# Minibinder variants against dTDP-glucose 4,6-dehydratase

The target is a gammaproteobacterial dTDP-glucose 4,6-dehydratase, and the sequence used may be only one domain of the enzyme.

Target sequence: MKFLITGGAGFIGSAVIRHIIAHTSDTVINVDKLSYAGNLESLTLVESSSRYHFEQVDICDRQELDRLFAFYQPDVVMHLAAESHVDRSIDGPADFIQTNIIGTYALLEASRAYWNELNLERKGRFRFHHISTDESMAT

Starting minibinder, 72 residues: DNVEFSEDERSVEIAAIAIVEGIREDYGVHDIHVRFRPASEGDPIAVLTITYTVDGREARVTVESFNLRRLQ

Predicted starting complex, target first:
């Protein structure tokens, strides 16, 4: 399978990528904007694999998403939303909403446009996975 | 829950295994609970929930699976 993974530079995303490359024969397209100090250092071991591809793309950029879908023809989209964390609430709520909601919507719309052009078999096998994290203090 | 994965659920199974493995490796946590609810007809068509505790904080990873035939 070909996995198009967004948010793959984060902790959970990099773990998924490392597992797929190390323990499966599947292909990964890592799509990340890398707006700050990327987690690509956690992916150095997989960068030599012919089954790993990195694309520095903002998922809000519909034209670039359409290019990625047309070129790679993925079977699965894994969208890792940004971590929901209470401590980021002061300035983080607006950034969190813009990144997680607007980006998720843009990616989903591009995925539907791509999916609509697939044959019936590929349409039936295609999956979109929304992956989110939530933390709370336990006593 | 007994976690069962069909052939059509391979991608969510991979996600489950990879996330659990990553949590163990990156956080050193061994008490990880996994729940999987395959949907019948609704959206999402499956929900995977992974819960664990790190330094007294409860954390949850949720995977919501969609096929796009029913998403509007």
């Amino acid at each position: 399978m070909k996995f198009l993974i967004t948010g793959g530079a984060g902790f959970i995303g990099s773990a998924v990528i490392r597992h797929i490359i190390a323990h499966t024969s599947d292909t990964v397209i890592n799509v990340d904007k890398l707006s700050y100090a990327g987690n690509l250092e956690s992916l150095t071991l997989v960068e030599s694999s012919s089954r790993y591809h990195f694309e520095q793309v903002d998922i809000c950029d519909r034209q670039e998403l359409d290019r990625l879908f047309a070129f790679y023809q993925p079977d699965v989209v894994m969208h890792l939303a940004a971590e929901s964390h209470v401590d980021r609430s002061i300035d983080g709520p607006a950034d969190f909403i813009q990144t997680n909601i607007i980006g998720t919507y843009a990616l989903l719309e591009a995925s539907r446009a791509y999916w609509n052009e697939l044959n019936l078999e590929r349409k039936g096998r295609f999956r979109f996975h929304h992956i989110s994290t939530d933390e709370s203090m336990a006593t | 829950d007994n976690v069962e994965f069909s052939e059509d659920e391979r991608s969510v199974e991979i996600a489950a295994i990879a996330i659990v493995e990553g949590i163990r490796e990156d956080y050193g946590v061994h008490d990880i609970h996994v729940r999987f609810r395959p949907a019948s007809e609704g959206d999402p068509i499956a929900v995977l929930t992974i819960t664990y505790t790190v330094d007294g904080r409860e954390a949850r990873v949720t995977v919501e699976s969609f096929n796009l035939r029913r998403l509007q």

The site centres on a target strand running from Arg127 to Met137, which pairs with the binder's third strand through backbone hydrogen bonds. The binder's helix lies against target Phe3, Ile12, Val16 and His19, and its C-terminal loop reaches target Arg112, Trp115 and Phe126.

All structures and binding outcomes here are predictions, and none has been measured. Each variant is compared with its parent, the best design up to that point.

## Val63His

This third-strand variant ranks lower and is dropped. Valine rests against target His129 and Ile131, and histidine keeps both contacts while adding a hydrogen bond to His129. Contacts along the binder's helix also shift, suggesting that the bulky ring is hard to accommodate.

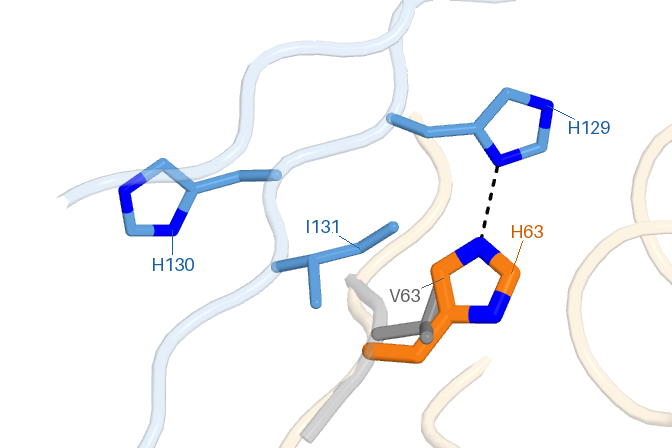
Val63His beside target His129, His130 and Ile131, with the old side chain gray, the new one orange and target residues blue. These views use one predicted model apiece and draw its polar contacts as dashes; the description keeps to bonds found in a majority of the models.

## Ala59Arg

Predicted binding is unchanged, so the parent stays. Alanine, on the third strand, only grazes target Asp134 and Glu135, whereas arginine forms a salt bridge with Glu135. The charges are complementary, but that brings no evident benefit in this parent.

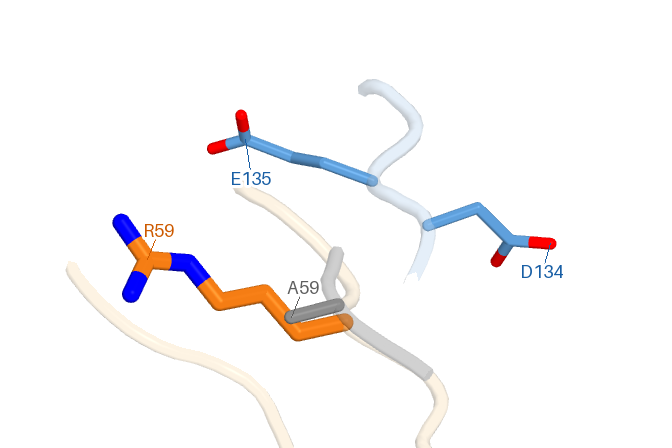
Ala59Arg with target Asp134 and Glu135.

## Leu68Phe

The variant ranks level with the parent and is not kept. The binder's loop leucine sits among target Ser111, Arg112, Trp115 and Phe126. Phenylalanine also reaches Leu108 and Phe128 but loses a backbone hydrogen bond to Arg112, possibly an even trade.

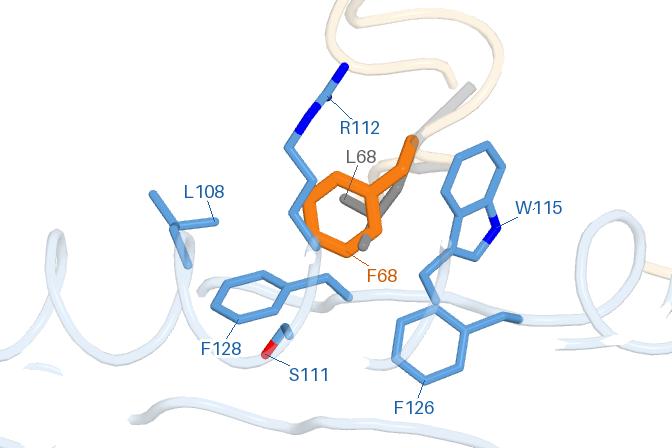
Leu68Phe among target Leu108, Ser111, Arg112, Trp115, Phe126 and Phe128.

## Glu58Pro

The ranking hardly moves, and glutamate stays. Proline has no amide hydrogen, and this strand position loses its backbone hydrogen bond with target Ser136, leaving only faint contact with Glu135 and Met137. This end of the pairing appears to tolerate loosening.

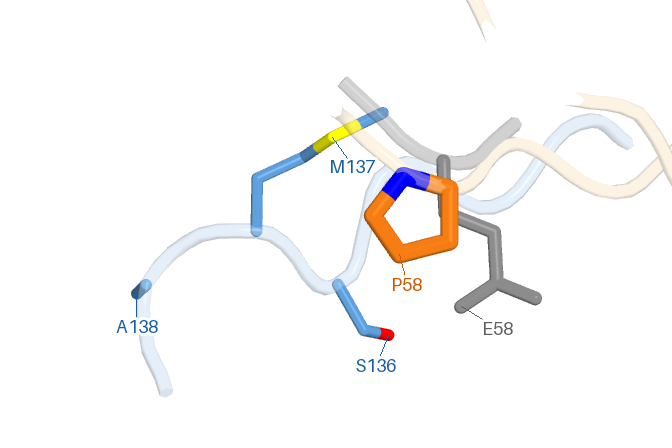
Glu58Pro near target Ser136, Met137 and Ala138.

## Arg60Val

Predicted binding is about the same, and the mutation is set aside. Both residues pair with target Asp134 through the backbone, which suggests that the main chain does most of the work at this strand position.

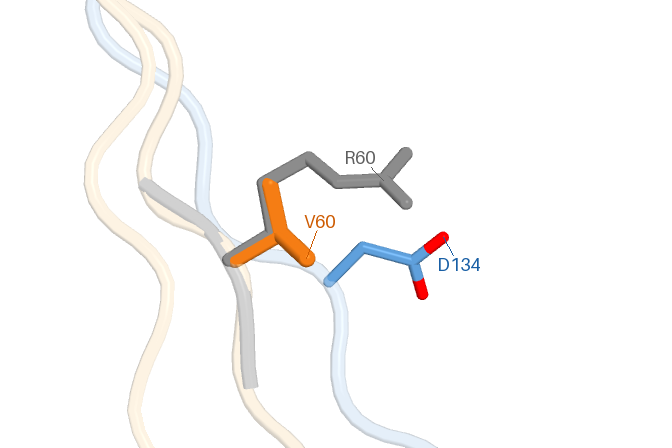
Arg60Val opposite target Asp134.

## Ala18Ser

The modelled interface neither improves nor deteriorates, so alanine remains. Either side chain fits between the binder's helix and target Val16 and His19. Serine is probably small enough to substitute, but its hydroxyl gains no hydrogen bond to the target.

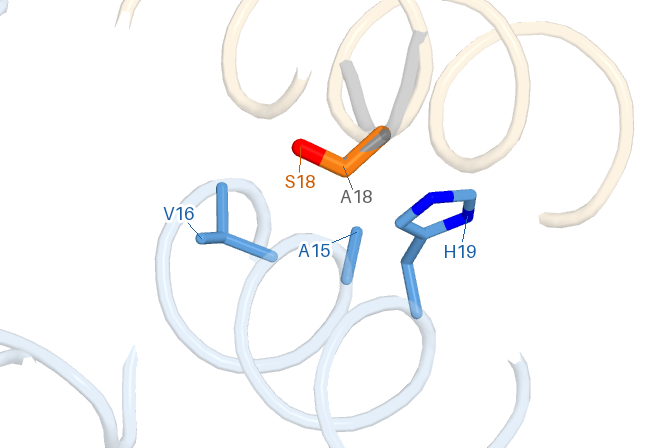
Ala18Ser with target Ala15, Val16 and His19.

## Leu68Phe and Arg69Glu

Together, these loop mutations leave the ranking unchanged, and neither is kept. Binder Phe68 again adds contact with target Phe128 and gives up the backbone bond to Arg112. Binder Glu69 retains arginine's contact with target Trp115 and also touches Lys123, though without a salt bridge.

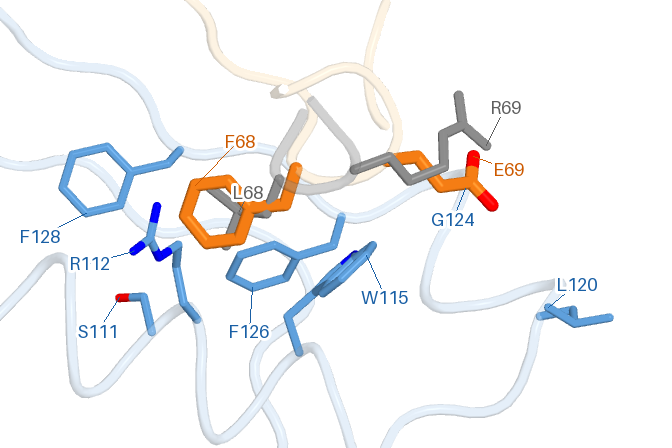
Leu68Phe and Arg69Glu with target Ser111, Arg112, Trp115, Leu120, Gly124, Phe126 and Phe128.

## Ile17Tyr

This helix variant ranks alongside the parent, which stays. Isoleucine leans on target His19, while the larger tyrosine only brushes it. Close contact from this position therefore seems dispensable.

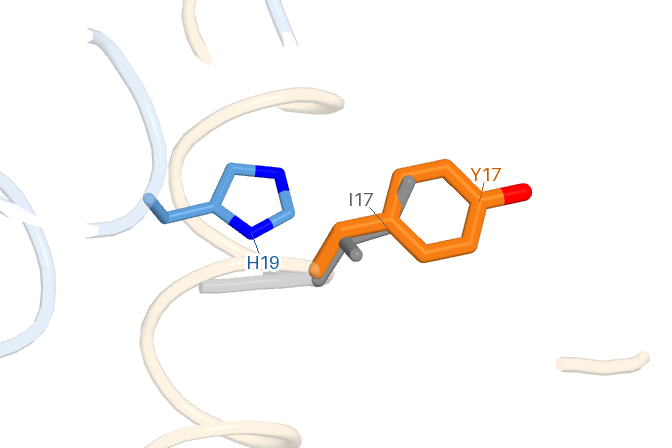
Ile17Tyr beside target His19.

## Leu71Phe

No change in binding is predicted, and leucine is retained. This residue near the binder's C-terminus hydrogen-bonds to target Arg112 through its backbone in both versions, and the aromatic ring finds no additional partner.

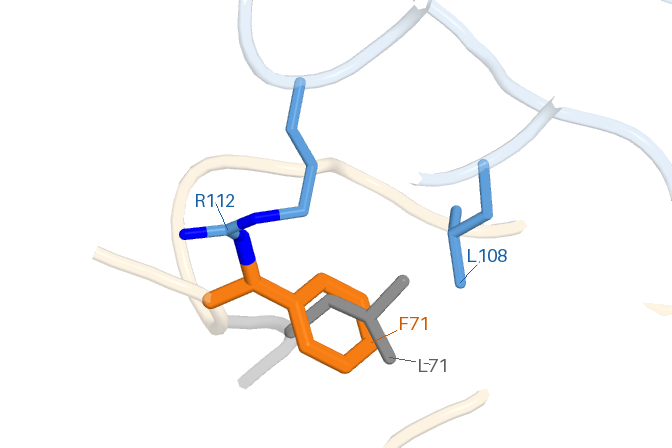
Leu71Phe near target Leu108 and Arg112.

## Asp26Arg

The variant is predicted to bind more tightly and becomes the parent. Asp26 on the binder's helix has only marginal contact with target Phe11 and Arg18. Arginine settles against Phe11, and its long side chain plausibly covers the ring better than a short carboxylate can. Binder Arg60 also gains a salt bridge with target Asp134, but that bridge appears in several neutral variants too.

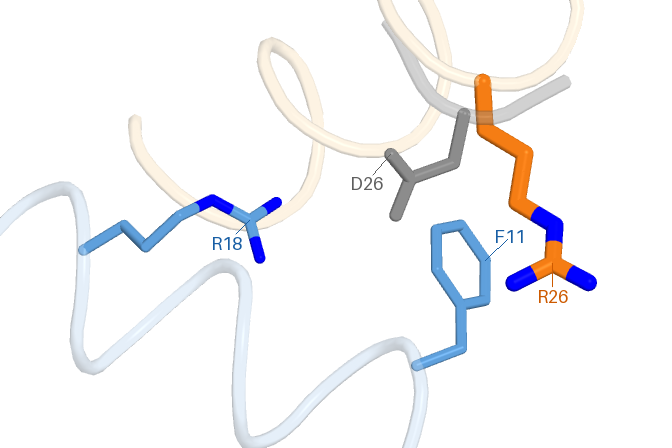
Binder mutation Asp26Arg with target Phe11 and Arg18.

## Gly42Glu and Ala59Arg

The modelled interface improves, and both mutations are carried forward. Binder loop position 42 has no persistent target contact before or after, while Arg59 again forms the salt bridge to target Glu135 that alanine cannot. Elsewhere, binder Phe66 gains contact with target Leu108, and binder Asn67 bonds to the backbone of target Lys123. Ala59Arg alone is neutral in the earlier parent and Gly42Glu is untested alone, so neither can take the credit.

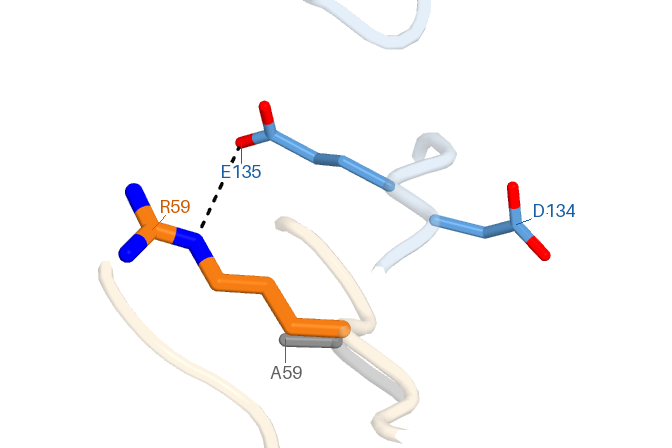
Ala59Arg facing target Asp134 and Glu135.

## Ser65Asn

Predicted binding is reduced, so serine stays on the third strand. Asparagine still touches target His129 but loses serine's hydrogen bond to it. Nearby, binder Phe66 loses target Leu108, and binder Asn67 loses its bonds to the target backbone at Lys123 and Gly124. The larger amide may displace the end of the strand and the following loop.

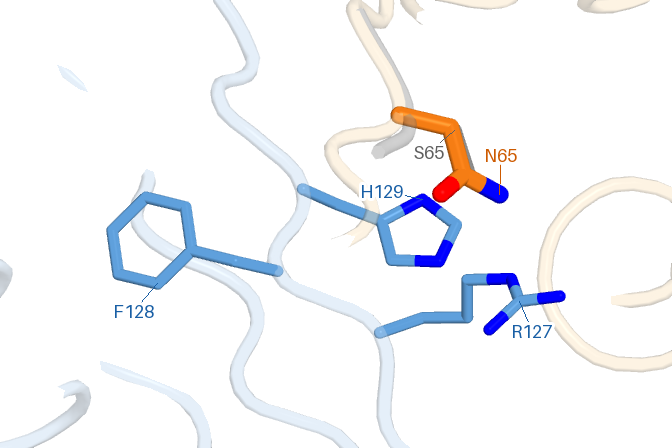
Ser65Asn with target Arg127, Phe128 and His129.

## Tyr27Arg and Arg60Gly

The pair ranks about the same as the parent and is not adopted. On the binder's helix, Arg27 gives up tyrosine's contact with target Phe11. On its strand, Gly60 loses the salt bridge to target Asp134 but keeps the backbone bond. New contacts, including binder Val61 against target Ile12, may offset these losses.

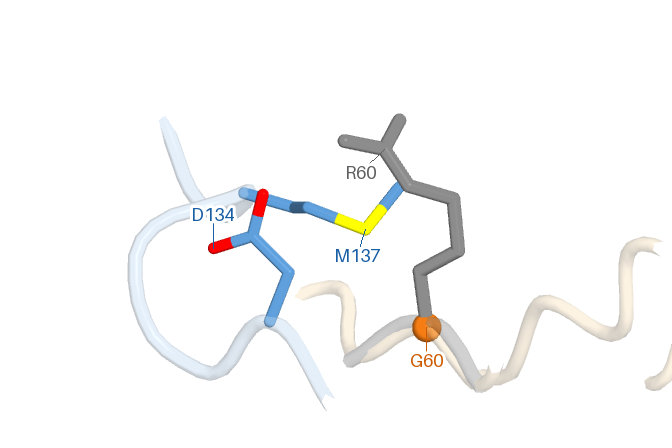
Arg60Gly with target Asp134 and Met137.

## Leu68Phe with Arg26, Glu42 and Arg59 present

In this parent the mutation is predicted to stabilize the complex, and it is kept. The ring preserves leucine's contacts and extends to target Leu108 and Phe128, suiting this largely hydrophobic patch. Here leucine already lacks the backbone bond to target Arg112, so phenylalanine may add packing without the earlier cost. A new salt bridge between binder Asp8 and target Arg127 could also contribute.

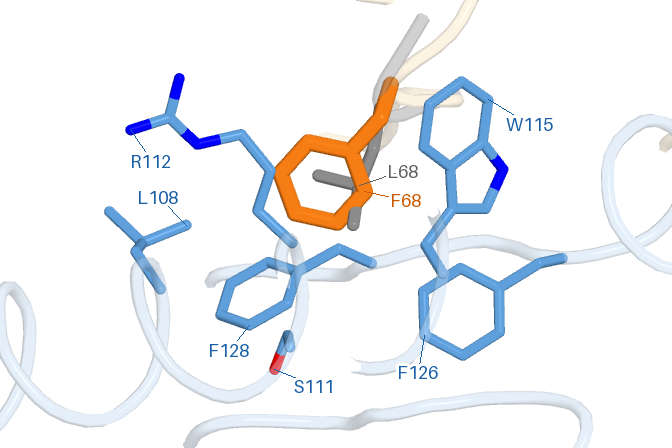
Leu68Phe with target Leu108, Ser111, Arg112, Trp115, Phe126 and Phe128.

## Val61Ser

This strand variant is predicted to bind more weakly and is discarded. Valine lies against target Ile12 and Thr133, and serine replaces that packing with a hydrogen bond to Thr133. The polar bond apparently does not repay the lost hydrophobic contact.

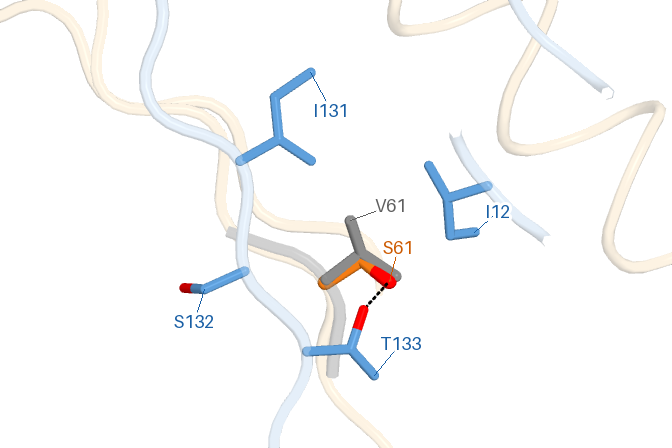
Val61Ser among target Ile12, Ile131, Ser132 and Thr133.

## Ala16Ser and Val63Asn

The double variant ranks higher and becomes the parent. Binder helix position 16 makes no lasting target contact in either form. Binder Asn63 keeps valine's contacts with target His129 and Ile131 and adds a hydrogen bond to His129. Target Arg127 gains a hydrogen bond with binder Ser65 but loses its salt bridge to binder Asp8.

Histidine at position 63 also bonds to target His129 yet ranks lower in the starting design, so that bond alone is no explanation. The smaller asparagine may fit better, but its effect cannot be separated from that of Ala16Ser.

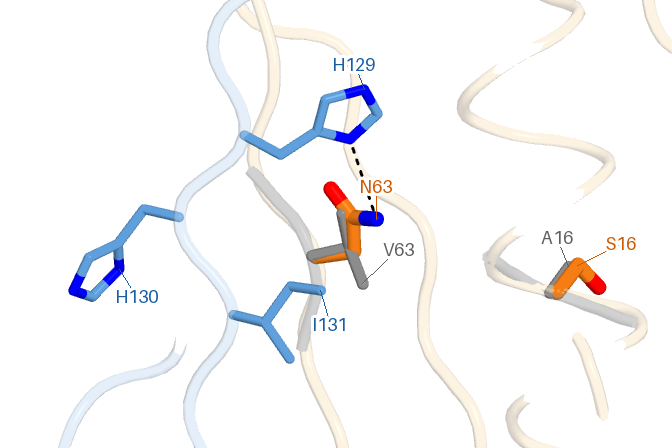
Val63Asn, made together with Ala16Ser, beside target His129, His130 and Ile131.

## The highest-ranked design

The best design combines Ala16Ser, Asp26Arg, Gly42Glu, Ala59Arg, Val63Asn and Leu68Phe. It ranks far above the start, and its interface is predicted with confidence.

Final sequence: DNVEFSEDERSVEIASIAIVEGIRERYGVHDIHVRFRPASEEDPIAVLTITYTVDGRERRVTNESFNFRRLQ

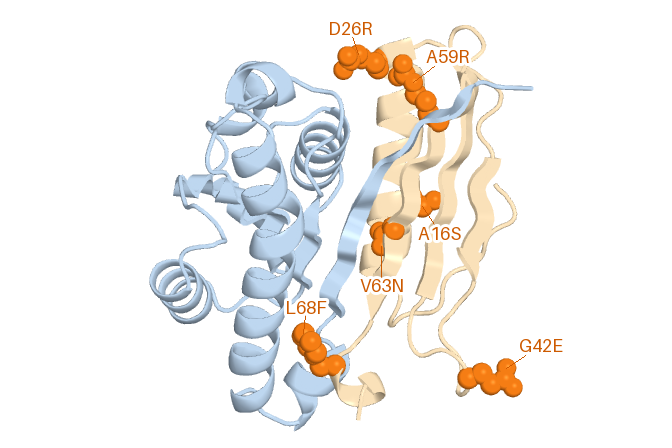
The final complex, with the target pale blue, the binder pale orange and side chains that differ from the start as orange spheres.

## What the target wants from a binder

The predictions favor a binder strand paired along target Phe128 to Ala138, beside a helix that presents nonpolar Ile14, Ala18 and Ile19. On that strand, they favor hydrophobic valine at 61, against target Ile12, and small, hydrogen-bonding serine at 65, near target Arg127 and His129. Binder Asn63 and Arg59 suit target His129 and Glu135 respectively, though each improves the ranking only in a double variant.

At the flanks, the models prefer arginine to aspartate at binder position 26, against target Phe11. Depending on the parent, they also prefer aromatic phenylalanine at binder position 68, beside target Trp115 and Phe126. The substitutions tried at binder positions 17, 18, 58, 60 and 71 make little predicted difference.

The predictions disfavor serine at binder position 61, histidine at 63 and asparagine at 65. They argue against sacrificing hydrophobic packing or crowding the paired strand, even when a hydrogen bond is gained.